The target is the phosphatidylglycerol/phosphatidylinositol transfer protein from Rhizopus.

Target sequence: MQLKSLLASAFCFVAFLLTVEGRMTFWSSRYFNALGESNVEYLDCGVGDEPFQLESIKVLPEYVKPGENVTVIVKGIATEKIEDGAYADVTVKVGLVKLLHKQFDICEELKNNRDNVNIQCPIEKGPIEIKATAALPKEIPRAKFVVAARAFTENNDDLACVNLSVDFRPKRPKLRSIWSNN

Starting minibinder: DNMVQLLEGIKQAAIKYLTRVLEETKRTKREPSPKEKEIIEYSEIIISIVEILLERLNTPGEIMIVIYKMLLMMLPKMREALNELAEEKAKNQ

Folding the sequences together gives this model.
Amino acid sequence: MQLKSLLASAFCFVAFLLTVEGRMTFWSSRYFNALGESNVEYLDCGVGDEPFQLESIKVLPEYVKPGENVTVIVKGIATEKIEDGAYADVTVKVGLVKLLHKQFDICEELKNNRDNVNIQCPIEKGPIEIKATAALPKEIPRAKFVVAARAFTENNDDLACVNLSVDFRPKRPKLRSIWSNN
Amino acid sequence: DNMVQLLEGIKQAAIKYLTRVLEETKRTKREPSPKEKEIIEYSEIIISIVEILLERLNTPGEIMIVIYKMLLMMLPKMREALNELAEEKAKNQ
């Protein structure tokens, strides 16, 4: 029962809260990205008329490491009230291997994580800034995790669509044989 | 004790296949094929998982159960990729 809650909360807490969209890279500095200091990428896969209109997603620190805290800041505009019953369909993959495919009740997850989020349902119409903090476990395999998240209203209408990846692989792949029996 | 031996055996098998692919592509001076890239990726993931399990073997918890389940999901995919690579090599002969 609580098995999925710990790892799912760590990975899916960050990814689950990112089911609320981002196409805008408010982080426009090419020098910062050219330094290779971010291992997180995201894509807004919404069509543009969803009730939640996302402006930006920022992940801090920009280089996410196992065992460290991560803060996600999502900015956007709700064109209608987001009610109890909204949910997210989340798939987590590594390569072609599907690790998780599960639906999450958005308002229940916000309630269960009240100490780590700045918002609760119902989410009122207007400008929104969601700030969420999660502690990542140290026990994360050194792999690239790809998260596909689609959020829906309580009436099963599209609410948001986000694809996100977090790459925990070592930066020096030429040392692949270093996984020797030492 | 039996679990340690099993996990170490899995790790060594993954290292063996990883090394075999890397040596073959180096010897033939080519880039890995798509299937060979899968084997490299899956081997590295399996090694990372097994190292986590071995380090925390006597520290039970919900996270360790999830990590063990990841291993169980990866092993069949690794076997499938290895079988497909063998089929590719047979066709190219």
């Amino acid at each position: 029962m609580q098995l999925k809650s710990l790892l799912a909360s760590a990975f899916c807490f960050v990814a689950f809260l990112l089911t609320v969209e981002g196409r805008m890279t408010f982080w426009s500095s090419r020098y910062f990205n050219a330094l290779g200091e971010s291992n997180v990428e995201y894509l807004d896969c919404g069509v543009g008329d969803e009730p939640f209109q996302l402006e930006s997603i920022k992940v801090l620190p920009e280089y996410v490491k196992p065992g460290e805290n991560v803060t996600v800041i999502v900015k956007g505009i709700a064109t209608e009230k987001i009610e109890d019953g909204a949910y997210a369909d989340v798939t987590v993959k590594v390569g072609l291997v599907k690790l998780l495919h599960k639906q999450f009740d958005i308002c229940e997850e916000l309630k269960n994580n009240r100490d780590n989020v700045n918002i609760q349902c119902p989410i009122e119409k207007g400008p929104i800034e969601i700030k969420a903090t999660a502690a990542l476990p140290k026990e994360i395999p050194r792999a690239k995790f790809v998260v596909a998240a689609r959020a829906f209203t309580e009436n099963n209408d599209d609410l948001a669509c986000v694809n996100l990846s977090v790459d925990f692989r070592p930066k020096r792949p030429k040392l692949r044989s270093i996984w020797s029996n030492n | 004790d039996n679990m340690v031996q099993l996990l170490e055996g899995i790790k060594q098998a993954a290292i063996k296949y990883l090394t075999r692919v890397l040596e073959e592509t180096k010897r033939t001076k080519r880039e890995p094929s798509p299937k060979e890239k899968e084997i490299i990726e899956y081997s590295e993931i399996i090694i990372s998982i097994v190292e986590i399990l071995l380090e925390r073997l006597n520290t039970p918890g919900e996270i360790m159960i999830v990590i063990y389940k990841m291993l169980l999901m990866m092993l069949p995919k690794m076997r499938e990729a290895l079988n497909e690579l063998a089929e590719e090599k047979a066709k190219n002969q």

Every structure described here was predicted, and every verdict on binding was computed from those structures rather than measured.

The first trial made the binder mutations E62->P and M73->L, both in helix 3. E62 had rested against target Q2 and L6, and M73 against target L99. Predicted binding got better. P62 stayed against L6 and L73 against L99. Proline may suit the start of this helix, and leucine offers a less flexible nonpolar surface than methionine, but either could explain the gain. This design became the reference, the best so far and the basis for further mutations.

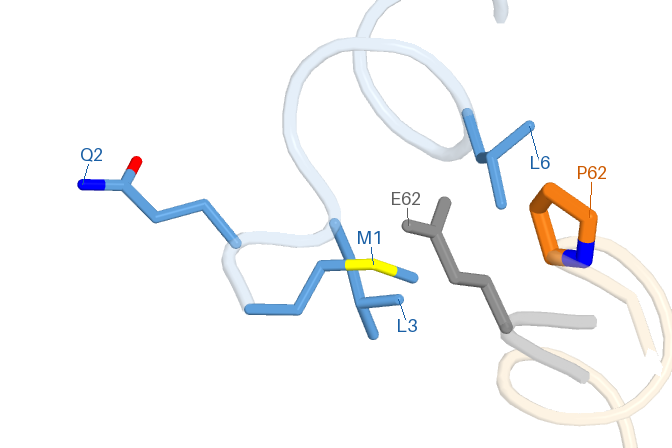
E62->P beside target M1, Q2, L3 and L6, with the old side chain gray, the new one orange and target residues blue. Each close-up shows one of several predicted models, with close polar atoms joined by dashes; the description keeps to bonds found in a majority of the models.

Next came Y42->K and E51->A in helix 2. Y42 had hydrogen-bonded to the backbone of target L96 and leaned on V97, while E51 formed a salt bridge with target R142. The binder was predicted to underperform the reference by far. No reliable placement emerged, plausibly because both an aromatic contact and a charge pair had been removed. The reference stayed.

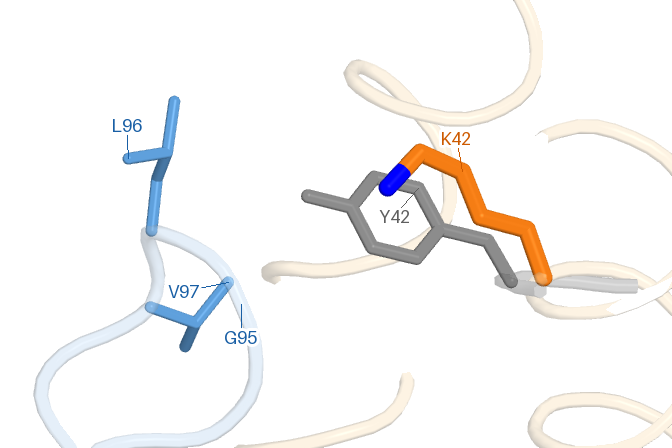
Y42->K with target G95, L96 and V97.

The third trial combined E38->K, E41->N and P62->L. E38 and E41, in helix 2, had only grazed target L96 and G95 respectively, and P62 had met target L6. Introducing these mutations sharply lowered predicted affinity, so none was kept. N41 still brushed G95, but K38 and L62 found no lasting partner. Binder L22 and I40 also left target R176, and Y42 lost its hydrogen bond, suggesting a disturbance well beyond the mutated sites.

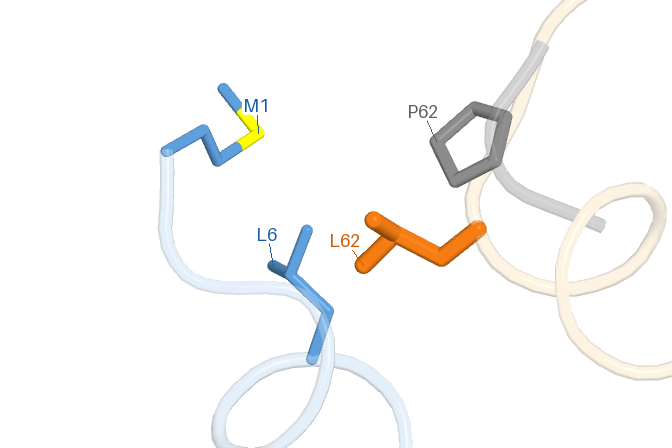
P62->L near target M1 and L6.

R56->L and M74->L followed. R56, in helix 2, had formed a salt bridge with target E139, and M74 had touched target V97. The modelled complex was likely looser than with the reference. Both leucines reached the same partners, but leucine cannot balance a glutamate's charge, a probable cost. The salt bridge from binder E51 to target R142 disappeared too, and the pair was dropped.

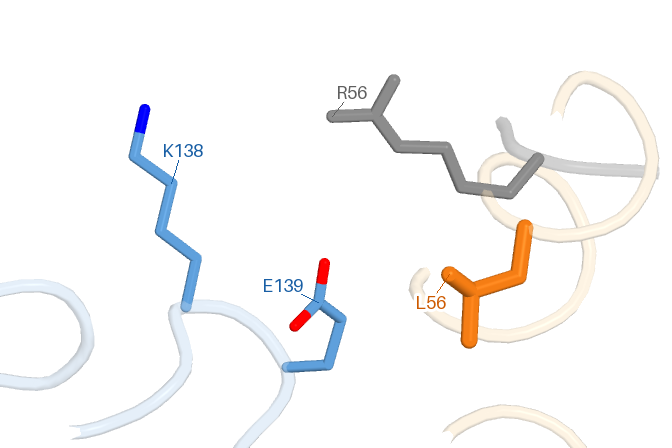
R56->L beside target K138 and E139.

The fifth trial tested L18->F in helix 1 and I63->L in helix 3. L18 had lain against target L175, and I63 against target P137 and E139. Here predicted binding got worse. Both new residues kept those partners, and binder M64 gained E139, but L22 lost R176 and I67 lost E139. The altered shapes may have unsettled neighboring side chains. Neither mutation was retained.

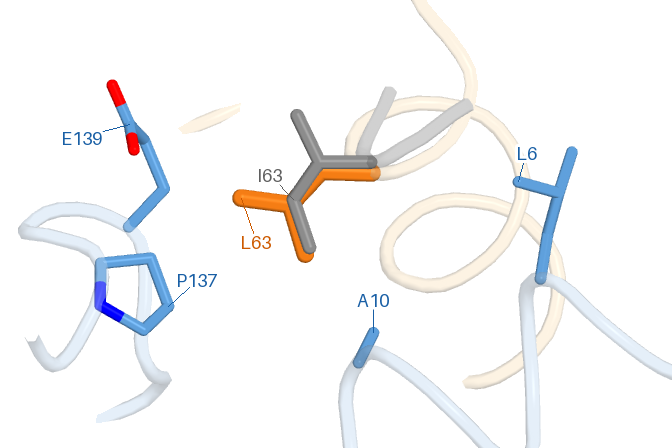
I63->L among target L6, A10, P137 and E139.

E44->L was then paired with P62->V. E44, in helix 2, had both pressed against target R176 and formed a salt bridge with it, while P62 sat by target L6. This binder fell far short of the reference in the prediction and was discarded. It shifted on the target, leaving L44 skimming L175 and V62 against K4. Binder L18, L22 and I40 lost their contacts with L175 or R176, so the charge pair may have helped position this whole patch.

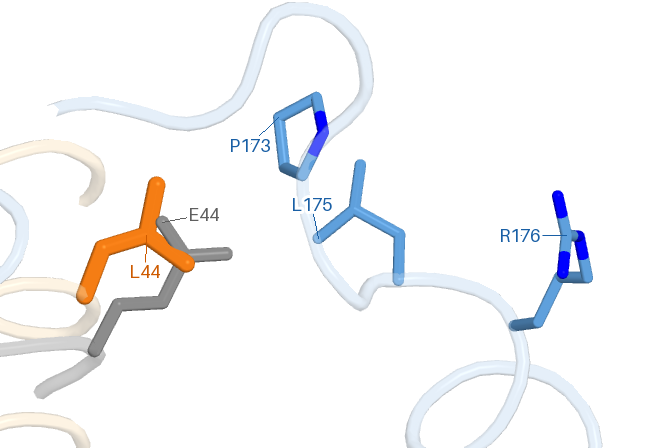
E44->L with target P173, L175 and R176.

The seventh trial made E44->M and I67->L. E44 had paired with target R176, and I67, in helix 3, had touched target E139 and P141. These mutations lowered predicted affinity and were not kept. The binder moved again, with M44 against P173 and L67 touching only P141, while L22 and I40 lost R176. Since both nonpolar replacements for E44 came with a shift, its negative charge probably mattered.

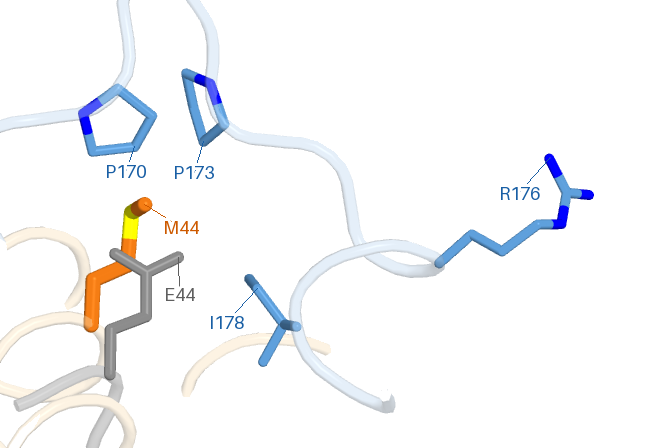
E44->M near target P170, P173, R176 and I178.

V4->A and V66->P came next. V4, in helix 1, had no persistent target partner, whereas V66, in helix 3, had contacted target L7. The predicted complex was likely no different in strength from the reference, which remained in place. Neither new residue held a target contact, suggesting that the one with L7 contributed little. Proline usually strains the interior of a helix, and the contacts did not explain its tolerance here.

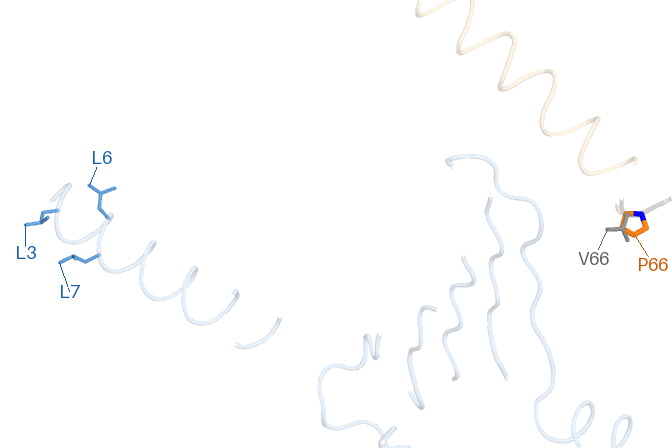
V66->P beside target L3, L6 and L7.

The ninth trial brought Y42->F, I49->H and R56->L to helix 2. Y42 had engaged the target's L96 backbone and V97, I49 had covered target P141, and R56 had paired with target E139. Predicted binding became much worse, and the reference stood. The binder could not be positioned with confidence. Phenylalanine lacks tyrosine's hydroxyl, histidine brings polarity to a nonpolar contact, and leucine has no charge, so any of them might have contributed.

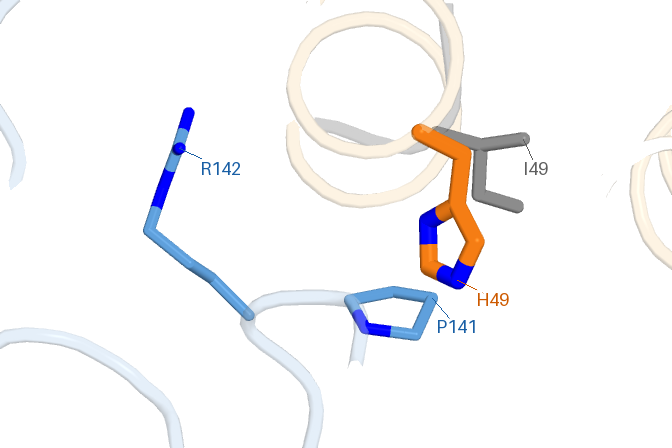
I49->H with target P141 and R142, the variant laid onto the reference's pose.

E51->R and L73->F were tried together. E51 had formed its salt bridge with target R142, and L73 had rested on target L99. The resulting binder was expected to underperform the reference by a wide margin and was set aside. Its position on the target was uncertain. An arginine at 51 would presumably repel R142, though the larger ring at 73 might also have fitted poorly.

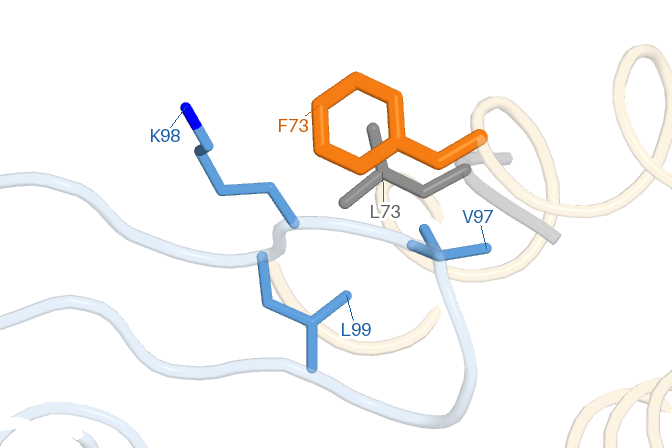
L73->F beside target V97, K98 and L99.

The eleventh trial introduced A14->L, M64->D and M70->T. A14, in helix 1, had no regular target contact. In helix 3, M64 had grazed target E139, and M70 had lain against target L99 and P141. Predicted affinity dropped steeply, and the reference was unchanged. No dependable arrangement of the complex appeared. Aspartate could have repelled E139, threonine may have been too short and polar to replace methionine, and leucine could have crowded the binder's own fold.

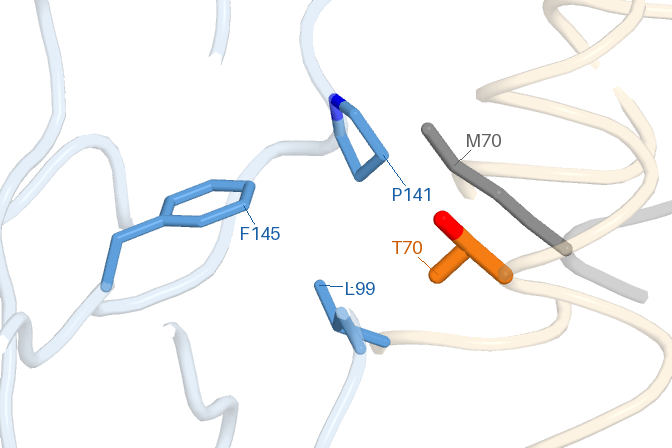
M70->T among target L99, P141 and F145.

L22->Y, E41->D and V66->M followed. L22, in helix 1, had nestled against target R176 and W179, E41 had brushed target G95, and V66 had met target L7. The modelled complex was likely looser than with the reference, so all were dropped. M66 kept L7 and D41 just reached target R169, but Y22 made no stable contact, and binder I40 lost R176. Tyrosine may have been too bulky for the space leucine had filled.

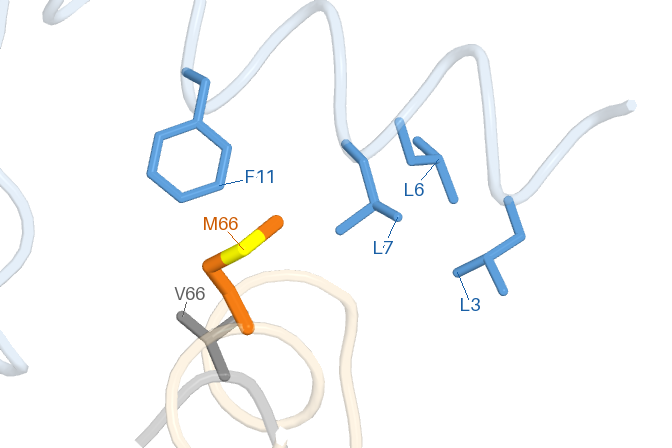
V66->M with target L3, L6, L7 and F11.

The thirteenth trial joined L22->F to I45->K. L22 had contacted target R176 and W179, and I45, in helix 2, target V94 and A143. With this pair, predicted binding got far worse, and neither was carried forward. There was no trustworthy binding position to inspect. A lysine facing those nonpolar residues would probably be costly, and a ring at 22 may again have been awkward.

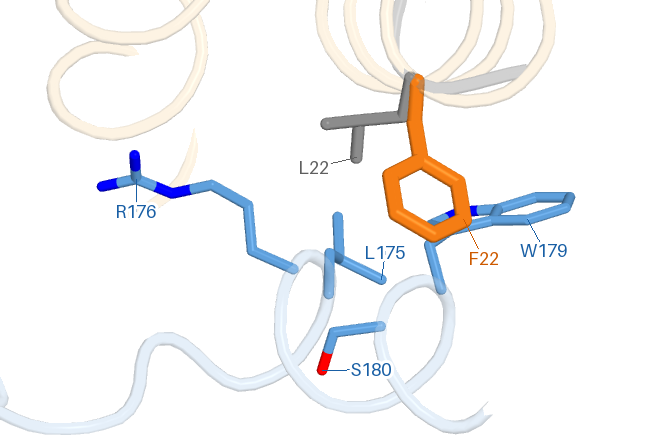
L22->F by target L175, R176, W179 and S180, the variant laid onto the reference's pose.

Next were E23->I, P62->M and I65->N. E23, in helix 1, had touched target W179, while P62 and I65, in helix 3, had touched target L6 and L3 respectively. The binder was predicted to trail the reference, which was retained. None of the replacements maintained a target contact, so the decline may have reflected small losses at both ends of the interface.

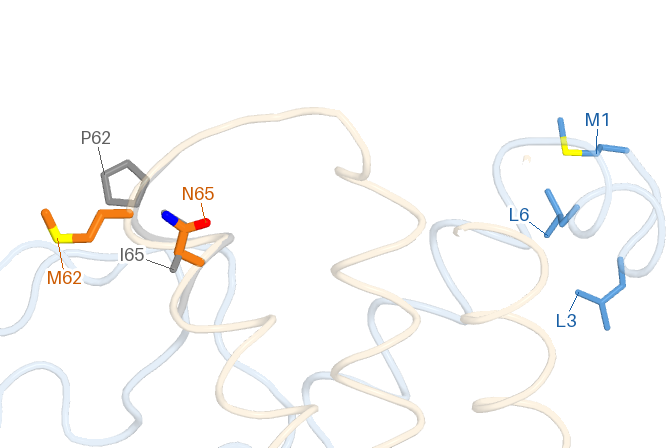
P62->M and I65->N near target M1, L3 and L6.

The fifteenth trial made L18->Q, I52->L and R56->Q. L18 had rested on target L175, I52 in helix 2 on target E139 and P141, and R56 had formed its salt bridge with E139. The mutations greatly reduced predicted affinity and were discarded. Q18 hydrogen-bonded to target R176 and Q56 to E139, and L52 added target I140. However, the binder shifted, and L22 lost both R176 and W179. The new hydrogen bonds apparently could not make up for the lost packing and charge pairing.

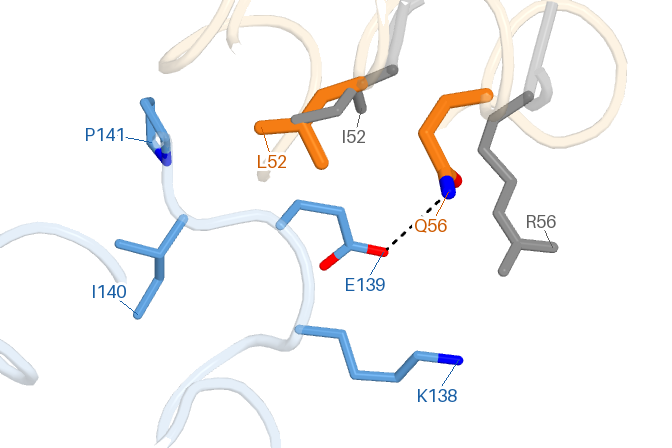
I52->L and R56->Q with target K138, E139, I140 and P141.

E38->R, I45->V and I67->L were then combined. E38 had skimmed target L96, I45 had met target V94 and A143, and I67 had met target E139 and P141. The predicted complex was likely tighter than with the reference, and this design became the new reference. R38 now lay against L96, while V45 kept only A143 and L67 only P141. Arginine's long hydrocarbon stem may have covered L96 better, and valine preserved a nonpolar surface. Credit could not be assigned, since lysine at 38 and leucine at 67 had each appeared in a weaker combination.

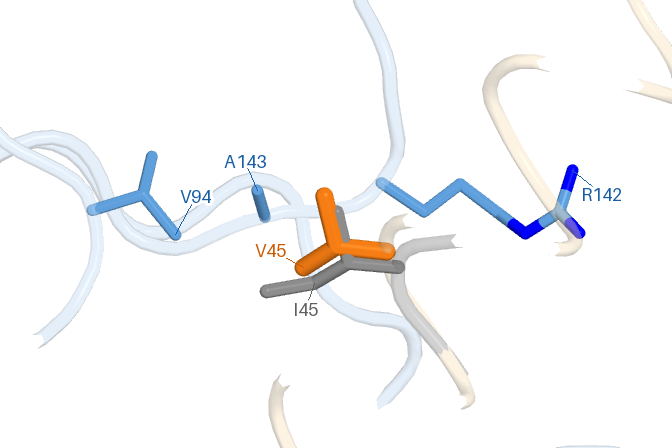
I45->V beside target V94, R142 and A143.

The seventeenth trial tested R38->L and K91->R. R38 had leaned on target L96, and K91, late in helix 3, had no consistent target partner. Predicted binding stayed about where it was, and the reference was kept. L38 also lay against L96, suggesting that this contact did not require a positive charge. R91 remained unengaged, and binder I15 and E44 lost target L175 and P173 respectively at little apparent cost.

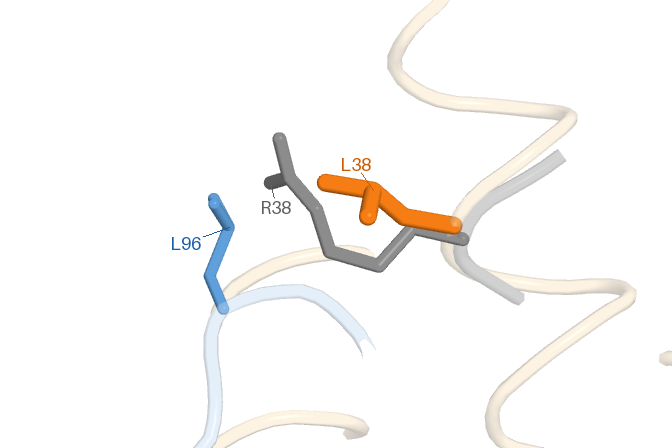
R38->L next to target L96.

E41->I was then tried with K69->S. E41 had lightly touched target V94 and G95, and K69, in helix 3, had no sustained target contact. This binder was predicted to perform far below the reference and was dropped. I41 only grazed V94, and S69 found no partner. Binder I65 and M70 gained nonpolar contacts, but I40 lost R176, E44 lost P173, and E51 lost its salt bridge with R142. Those losses may have outweighed the gains, though how the mutations caused them was unclear.

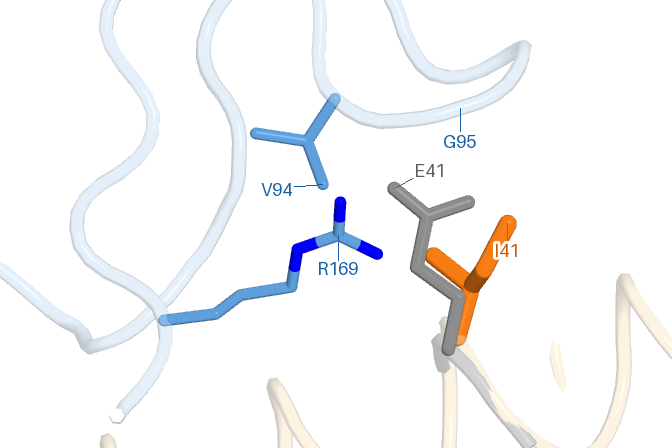
E41->I near target V94, G95 and R169.

The best design overall came from the sixteenth trial and carried E38->R, I45->V, E62->P, I67->L and M73->L. It was predicted to bind far better than the starting design, with a confidently modelled interface.

Final sequence: DNMVQLLEGIKQAAIKYLTRVLEETKRTKREPSPKEKRIIEYSEVIISIVEILLERLNTPGPIMIVLYKMLLLMLPKMREALNELAEEKAKNQ

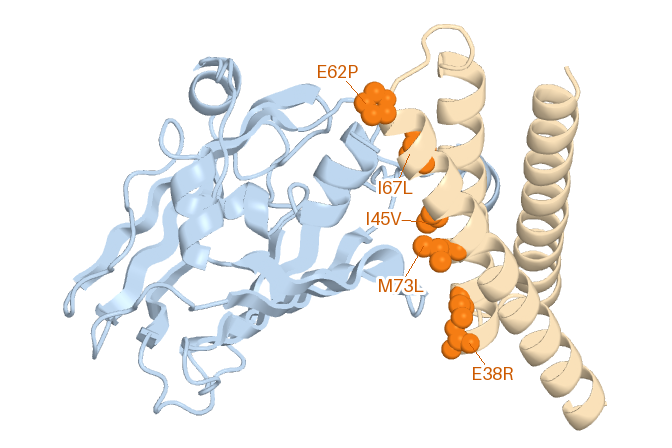
The final complex, with the target pale blue, the binder pale orange and the side chains that differ from the start as orange spheres.

Because mutations always came in groups, the preferences of single positions remained inferences. The predictions favored a binder whose helix 2 offered complementary charges: E44 for target R176, E51 for target R142 and R56 for target E139. They also favored Y42, hydrogen-bonded to the backbone of target L96, and the design retained a similar bond from S48 to the backbone of R142.

Around these, the predictions favored aliphatic side chains: V45 against target A143, I49, I52, L67 and M70 around target P141, I63 by target P137, and L73 and M74 on target L99 and V97. Binder L18, L22 and I40 covered the target helix bearing L175, R176 and W179. Proline appeared to suit position 62, and either arginine or leucine served at 38, while 4, 66 and 91 seemed forgiving. The predictions argued against removing or reversing the paired charges, placing polar side chains on the nonpolar contacts, and putting aromatic rings at 18, 22 or 73.